# Substitutions in a nanobody designed against HPr

The target was the bacterial phosphocarrier protein HPr.

Target sequence: MTQETLTIENKTGIHARPASIFVQTATKFKSKIQLQAKGKTIDAKSILMIMSMGLVKGTEVTIIADGPDEAEAVKALKDLIDSKFGEE

Starting nanobody, numbered sequentially along the chain: EVQLLESGGGLVQPGGSLRLSCAASGFTFSDYHMSWVRQAPGKGPEWVSGIIAKTSKAYYARSVKGRFTISRDNSKNTLYLQMNSLRAEDTAVYYCAREPSESDPGRYYSLFDYRGQGTLVTVSS

The predicted pose of the binder on its target:
Amino acid sequence: MTQETLTIENKTGIHARPASIFVQTATKFKSKIQLQAKGKTIDAKSILMIMSMGLVKGTEVTIIADGPDEAEAVKALKDLIDSKFGEE
Amino acid sequence: EVQLLESGGGLVQPGGSLRLSCAASGFTFSDYHMSWVRQAPGKGPEWVSGIIAKTSKAYYARSVKGRFTISRDNSKNTLYLQMNSLRAEDTAVYYCAREPSESDPGRYYSLFDYRGQGTLVTVSS
Repeated sequence: MTQETLTIENKTGIHARPASIFVQTATKFKSKIQLQAKGKTIDAKSILMIMSMGLVKGTEVTIIADGPDEAEAVKALKDLIDSKFGEE
Repeated sequence: EVQLLESGGGLVQPGGSLRLSCAASGFTFSDYHMSWVRQAPGKGPEWVSGIIAKTSKAYYARSVKGRFTISRDNSKNTLYLQMNSLRAEDTAVYYCAREPSESDPGRYYSLFDYRGQGTLVTVSS
């Protein structure tokens, strides 16, 4: 199991476009992937669950991956969050 | 076998309305969250709207919020998208999609796993 904790820095938070990019990336990996924020843990491969969390700028999130490609999964998703999904 | 059959697309003028339907079979429809995804020519897939299985709570992309309404009828295994105030940028092939769940984790290589041929919506004056 591999995990990383990051802060959402997108000005508009994780709206549908960044959520879709996150999910499209997460579904490429075989590992079980979860997102934890605001005391809740959800399936990171479900765009609806991500949208339901209301991840605004400044929200601390933890990416949790467990499986054969867990390290690659966390790295890829961390890079997306760090790059603000190509947004300003 | 999971099957999703989209219908209701067509040519409409800006400001017009269309209602899309998606007939689902091969799984317990009422147990799954469902979404609409669209793909304009030459572009990647764009998530449009989704609806939670148990609560029927709906979520929308900002580009369609206030104009589109997602709904479901579990007795008919059917997902709907009411599209109002259509714009040229809404032109795309629209697909319904079953969201992944814990009971089906083996969908690791699907980007919203399009299950049908989709239905074309063209918004043009």

All structures and binding effects described here were predicted by computation, not measured.

## Candidate 1: S35->F, I51->F, R107->N

In the starting nanobody, S35 (CDR1) and I51 (CDR2) grazed target L48, while R107 (CDR3) had no consistent partner. Predicted affinity fell on replacing them. The candidate could not be placed reliably on HPr, leaving the cause unclear.

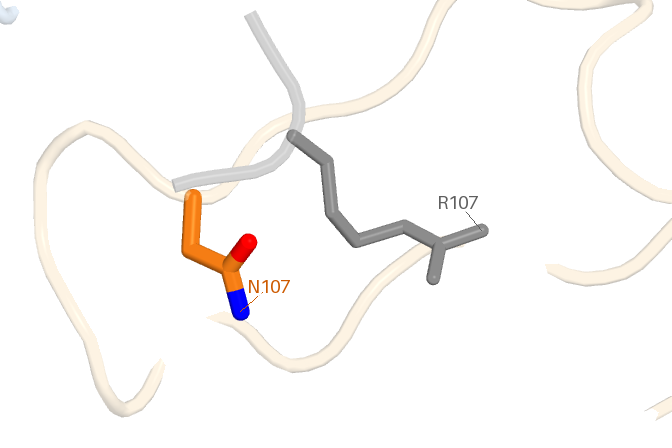
R107->N is shown with the old side chain gray and the new one orange; target residues, blue in close-ups, are too distant to appear here. The close-ups each come from a single predicted structure, whose polar contacts are dashed; the description keeps to bonds found in a majority of the models.

## Candidate 2: G50->V, Y59->N, S110->M

In CDR2, Y59 lay against target L48, M51 and S52, and G50 skimmed L48; S110 in CDR3 just reached target T27. The substitutions were predicted to weaken binding greatly. No dependable complex emerged, possibly because asparagine could not replace the ring covering that largely nonpolar patch.

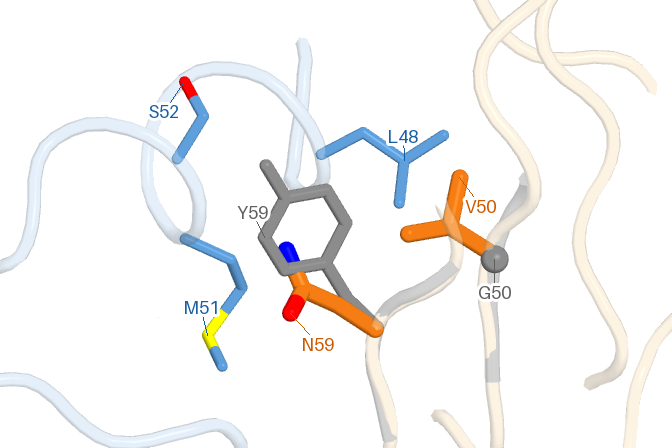
Y59->N and G50->V are overlaid on the earlier pose beside target L48, M51 and S52.

## Candidate 3: G50->L, P100->Q, F112->T

Binder G50 and the CDR3 residues P100 and F112 made marginal contact with target L48, K45 and Q24, respectively. Predicted affinity decreased sharply, and the binding mode became uncertain. A second loss involving G50 suggested little room for a side chain there.

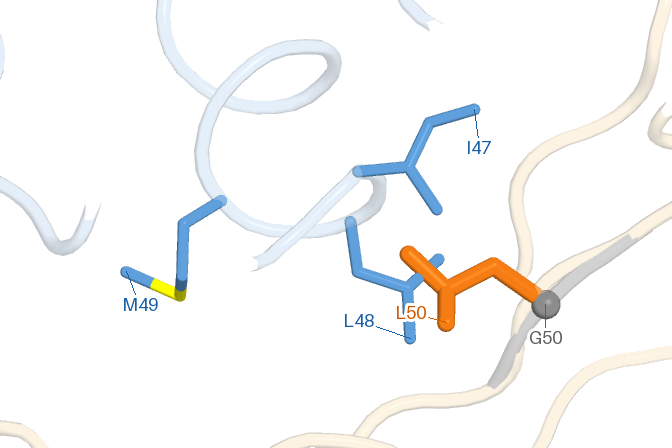
G50->L is superimposed on the earlier pose near target I47, L48 and M49.

## Candidate 4: I52->Y, E99->L, Y109->A

Both I52 (CDR2) and E99 (CDR3) rested on target L48, while Y109 (CDR3) brushed target T27. This combination was predicted to be strongly deleterious. It gave no credible placement, perhaps because two neighbours of L48 changed shape at once.

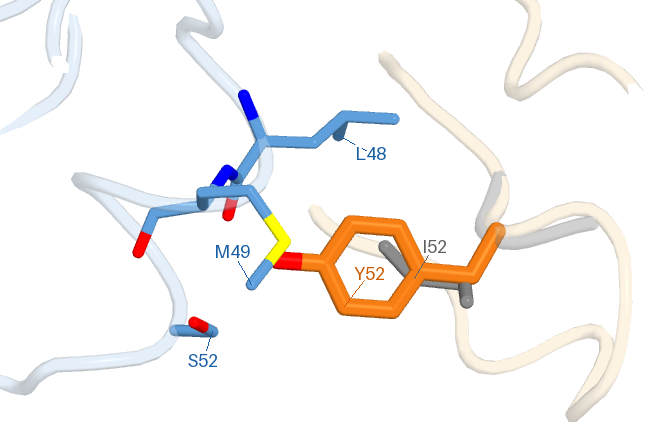
I52->Y is set on the earlier pose with target L48, M49 and S52.

## Candidate 5: E99->N, P100->W, Y108->F

Within CDR3, E99 met target L48 and P100 grazed target K45. Binder Y108 lay against target F29 and K30, hydrogen-bonding to the K30 backbone. Predicted affinity fell steeply, and no clear orientation remained. Losing the tyrosine hydroxyl or the loop's rigid proline may have contributed.

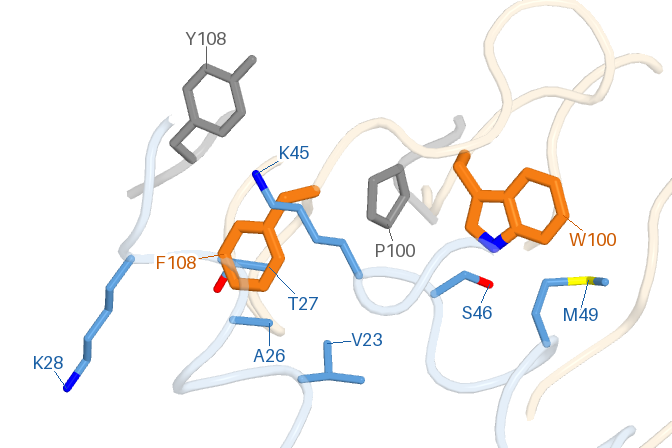
Y108->F and P100->W are overlaid on the earlier pose near target residues including T27, K28, K45 and S46.

## Candidate 6: E99->W, R107->H, Y108->E

These substitutions again replaced binder E99, beside target L48, and binder Y108, beside target F29 and K30, along with the unengaged R107. A large decrease in predicted affinity followed. The complex was poorly defined; tryptophan may have fitted badly where the flexible, polar E99 had sat.

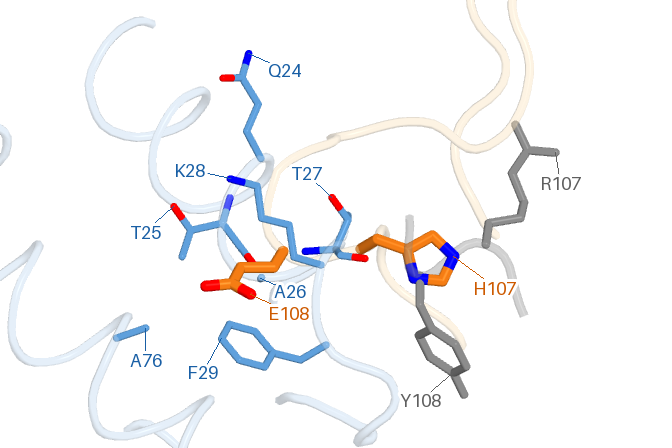
Y108->E and R107->H are placed on the earlier pose beside target Q24 through F29.

## Candidate 7: I52->S, Y59->W, P100->D

Binder I52 and Y59 shared target L48, with Y59 also covering target M51 and S52; binder P100 just reached target K45. Binding was predicted to weaken markedly. The new contacts were uncertain, but shrinking one side chain and enlarging another plausibly spoiled the fit around L48.

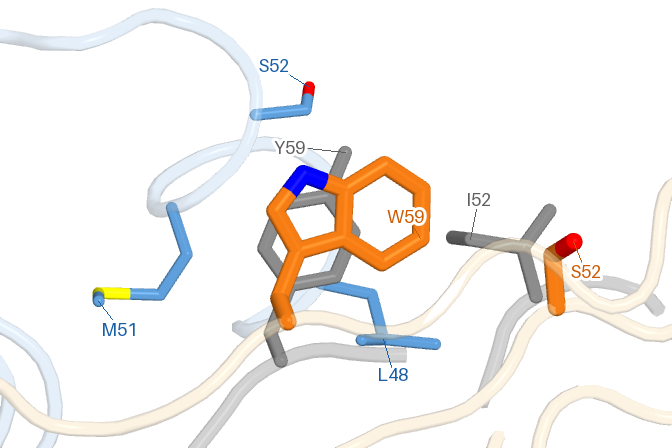
Y59->W and I52->S appear with target L48, M51 and S52.

## Candidate 8: H33->N, K54->G, Y109->L

H33 in CDR1 leaned on target L48, K54 in CDR2 had no regular partner, and binder Y109 skimmed target T27. The set was predicted to be neutral, so the starting design remained the running best. Binder N33 preserved the L48 contact, and E99 gained one with target S46. The smaller polar residue apparently sufficed in place of histidine.

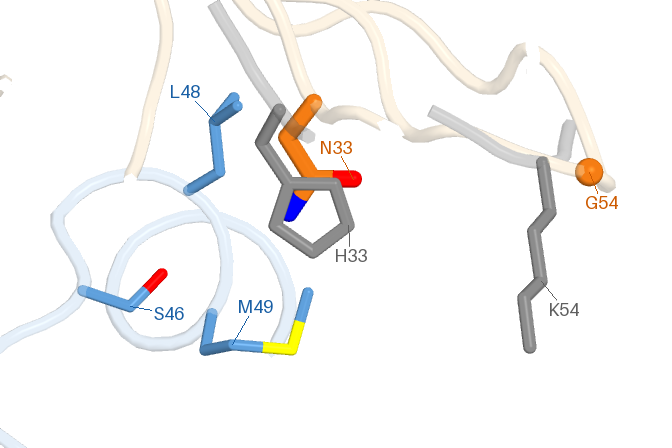
H33->N and K54->G are shown with target S46, L48 and M49.

## Candidate 9: I52->W, R107->L, F112->I

Binder I52 contacted target L48, binder F112 grazed target Q24, and R107 made no lasting contact. Predicted affinity dropped far below that of the running best, with no reliable placement. Since both larger and smaller replacements of I52 had accompanied losses, its particular shape may have mattered.

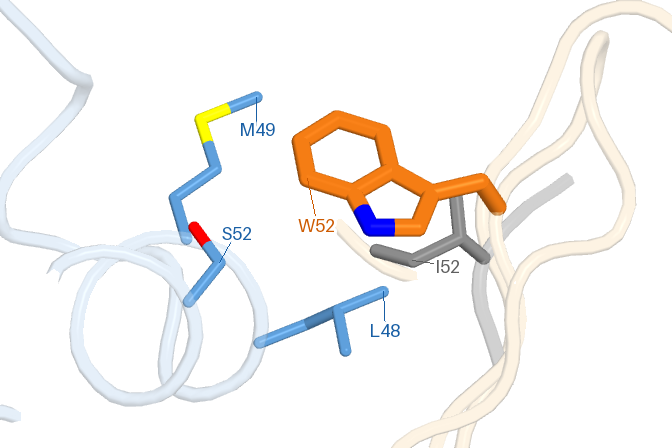
I52->W appears beside target L48, M49 and S52.

## Candidate 10: Y59->R, Y109->L, S110->H

Binder Y59 spanned target L48, M51 and S52, whereas binder Y109 and S110 only brushed target T27. The substitutions were predicted to be deleterious. R59 still met L48 and S52 and hydrogen-bonded to S52, but lost M51; L109 and H110 stayed marginal. Binder E99 and L111 gained contacts with target S46 and V23, respectively. Aromatic packing against methionine may have been worth more than these additions.

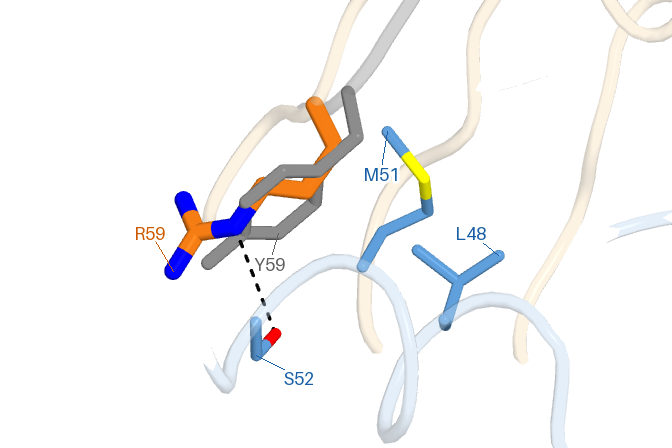
Y59->R is shown against target L48, M51 and S52.

## Candidate 11: G50->K, I51->P, Y108->E

Binder G50 and I51 lay at the edge of target L48, and binder Y108 engaged target F29 and K30. The predicted loss of affinity was large, and the binding geometry was unresolved. Lysine may have crowded position 50, while proline could have distorted the strand beside it.

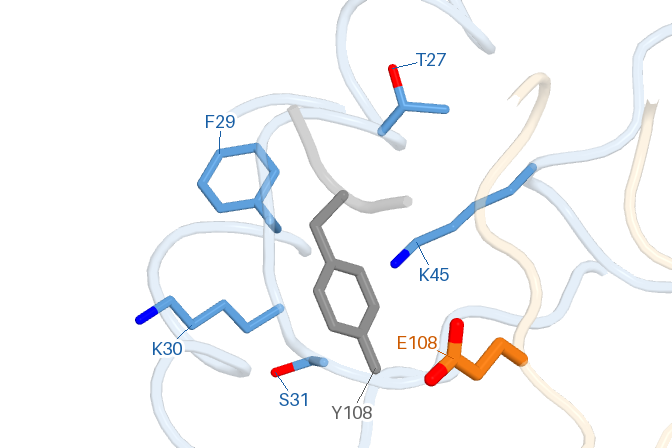
Y108->E is overlaid on the earlier pose near target T27, F29, K30, S31 and K45.

## Candidate 12: G50->T, R107->H, L111->Y

Binder G50 and L111 (CDR3) lightly touched target L48 and Q24, respectively; R107 lacked a stable partner. Predicted affinity decreased greatly, without a trustworthy complex. All four replacements of G50 had now accompanied large losses, consistent with tight space there, although none was tested alone.

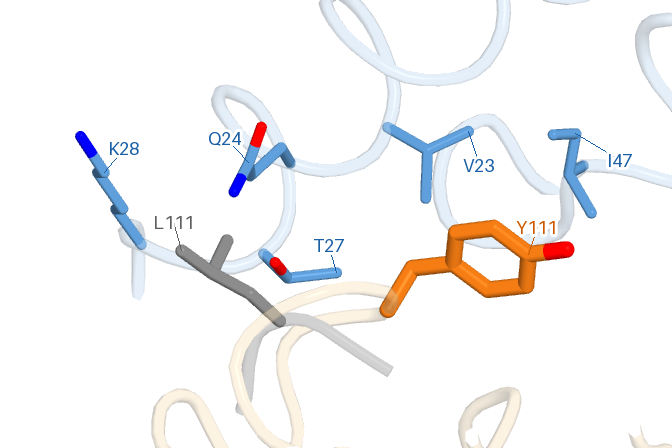
L111->Y appears with target V23, Q24, T27, K28 and I47.

## Candidate 13: E102->F, S110->P, L111->F

In CDR3, E102 had no consistent contact, while S110 and L111 skimmed target T27 and Q24, respectively. Predicted affinity rose, and this candidate became the running best.

F111 nestled against target S20, V23, Q24 and I47, and P110 against V23 and Q24; F102 only grazed target D43. Binder S103 also gained a hydrogen bond to D43, and R107 settled against target K45. The phenyl ring probably filled space between target helices, with proline perhaps steadying the loop, but their contributions were not separated.

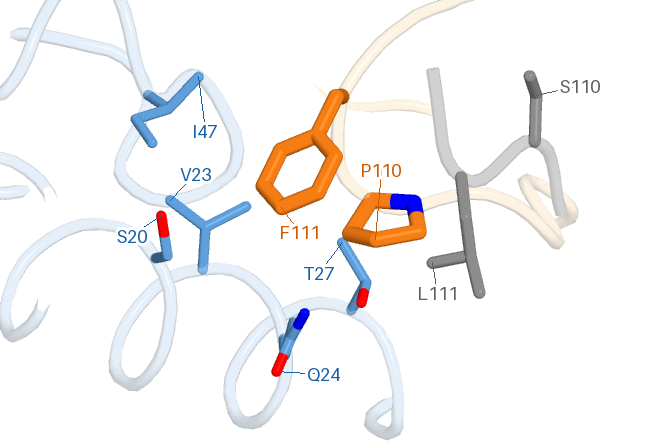
L111->F and S110->P are shown with target S20, V23, Q24, T27 and I47, with the old binder overlaid on the new pose.

## Candidate 14: S30->R, T55->S, G106->K

S30 (CDR1), T55 (CDR2) and G106 (CDR3) had no persistent target contacts in the new running best. Predicted affinity was essentially unchanged, and the substitutions were not kept. The replacements also found no partners, which likely explained the neutral result.

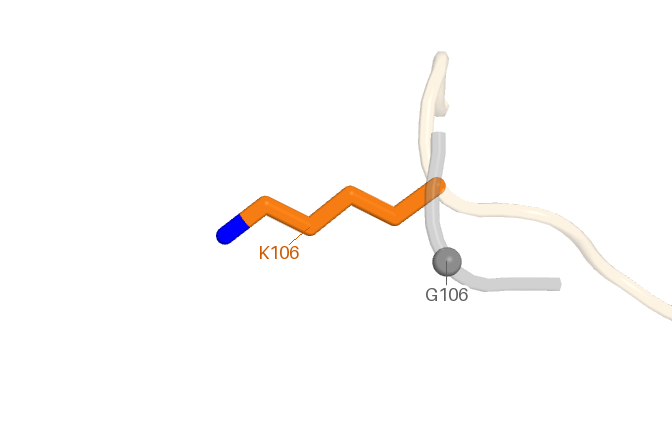
G106->K is shown with no target residue near enough to draw.

## Candidate 15: A58->P, R107->E, Y109->R

Binder R107 now lay against target K45 and hydrogen-bonded to its backbone, while A58 (CDR2) and Y109 were unengaged. The substitutions were predicted to strengthen binding, and all three entered the running best.

R109 took over both K45 interactions and formed a salt bridge with target D43, which lost its hydrogen bond to binder S103. E107 merely brushed target K30, and P58 had no regular partner. Moving the positive charge within reach of the aspartate was a plausible source of the gain, though it was not tested separately.

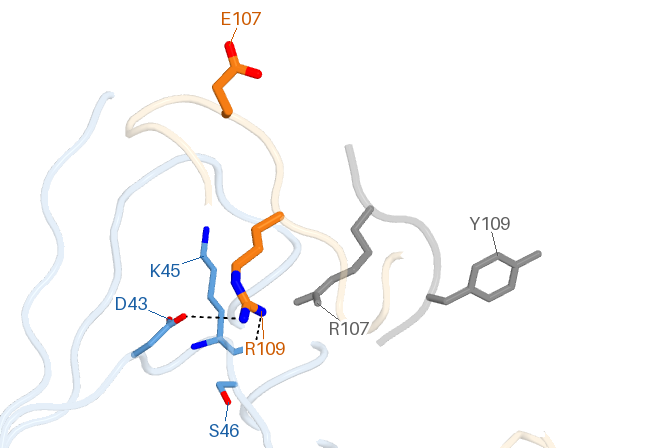
R107->E and Y109->R appear with target D43, K45 and S46, with the old binder superimposed on the new pose.

## Candidate 16: I52->T, Y108->L, F111->S

In the running best, I52 met target L48, Y108 now rested on target T27, and F111 covered target S20, V23, Q24 and I47. Predicted affinity decreased, and the candidate was dropped. T52 only grazed target L48 and M49, S111 scarcely reached V23 and T27, and L108 lay against target F29 and K30. Small polar side chains at 52 and 111 probably buried too little hydrophobic surface.

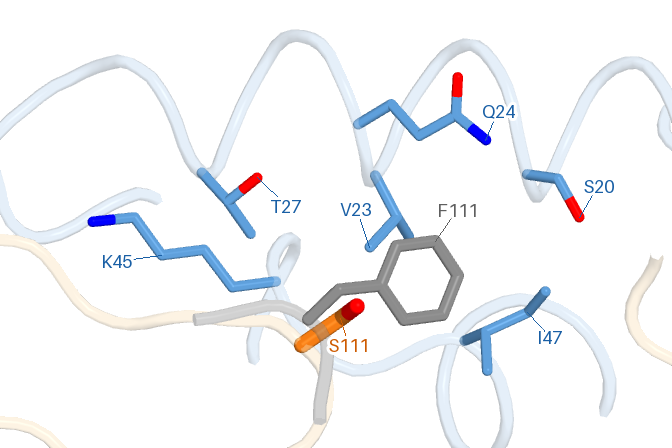
F111->S is shown with target S20, V23, Q24, T27, K45 and I47.

## The final design and what the predictions favored

Candidate 15 was best overall, with far higher predicted affinity than the start and a confidently modelled interface. It carried A58->P, E102->F, R107->E, Y109->R, S110->P and L111->F.

Final sequence: EVQLLESGGGLVQPGGSLRLSCAASGFTFSDYHMSWVRQAPGKGPEWVSGIIAKTSKPYYARSVKGRFTISRDNSKNTLYLQMNSLRAEDTAVYYCAREPSFSDPGEYRPFFDYRGQGTLVTVSS

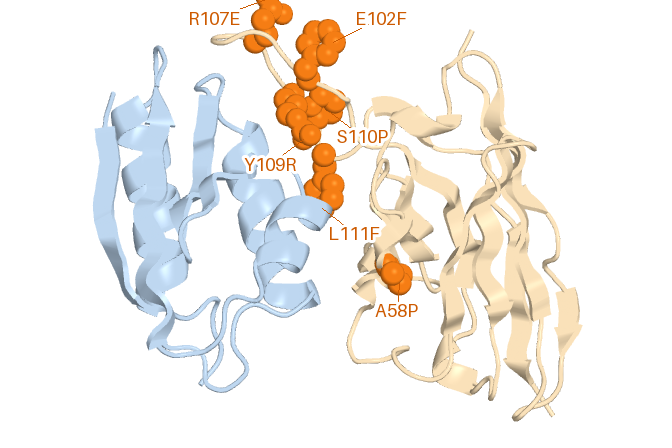
The final complex shows HPr in pale blue, the nanobody in pale orange and the substituted side chains as orange spheres.

The predictions favored close packing over target I47, L48 and M51. Binder H33, I52, Y59 and framework W47 surrounded L48, with W47 also covering target A16, I47 and M51. A branched aliphatic residue at 52, tyrosine at 59 and phenylalanine at 111, next to P110, appeared to suit this helical face. At its margins, binder R62 met target H15 and binder Y108 met target T27.

Polar partners completed the favored interface. Cationic R109 paired with target D43 and the K45 backbone, and acidic E99 hydrogen-bonded to target S46 and the backbones of I47 and L48. Binder G106 and target K30 shared a backbone hydrogen bond.

Because substitutions always came in groups, preferences at single positions remained inferences. Within that limit, the predictions favored keeping binder I52, Y59, E99 and Y108, and avoiding a side chain at position 50 or a small polar residue at 111.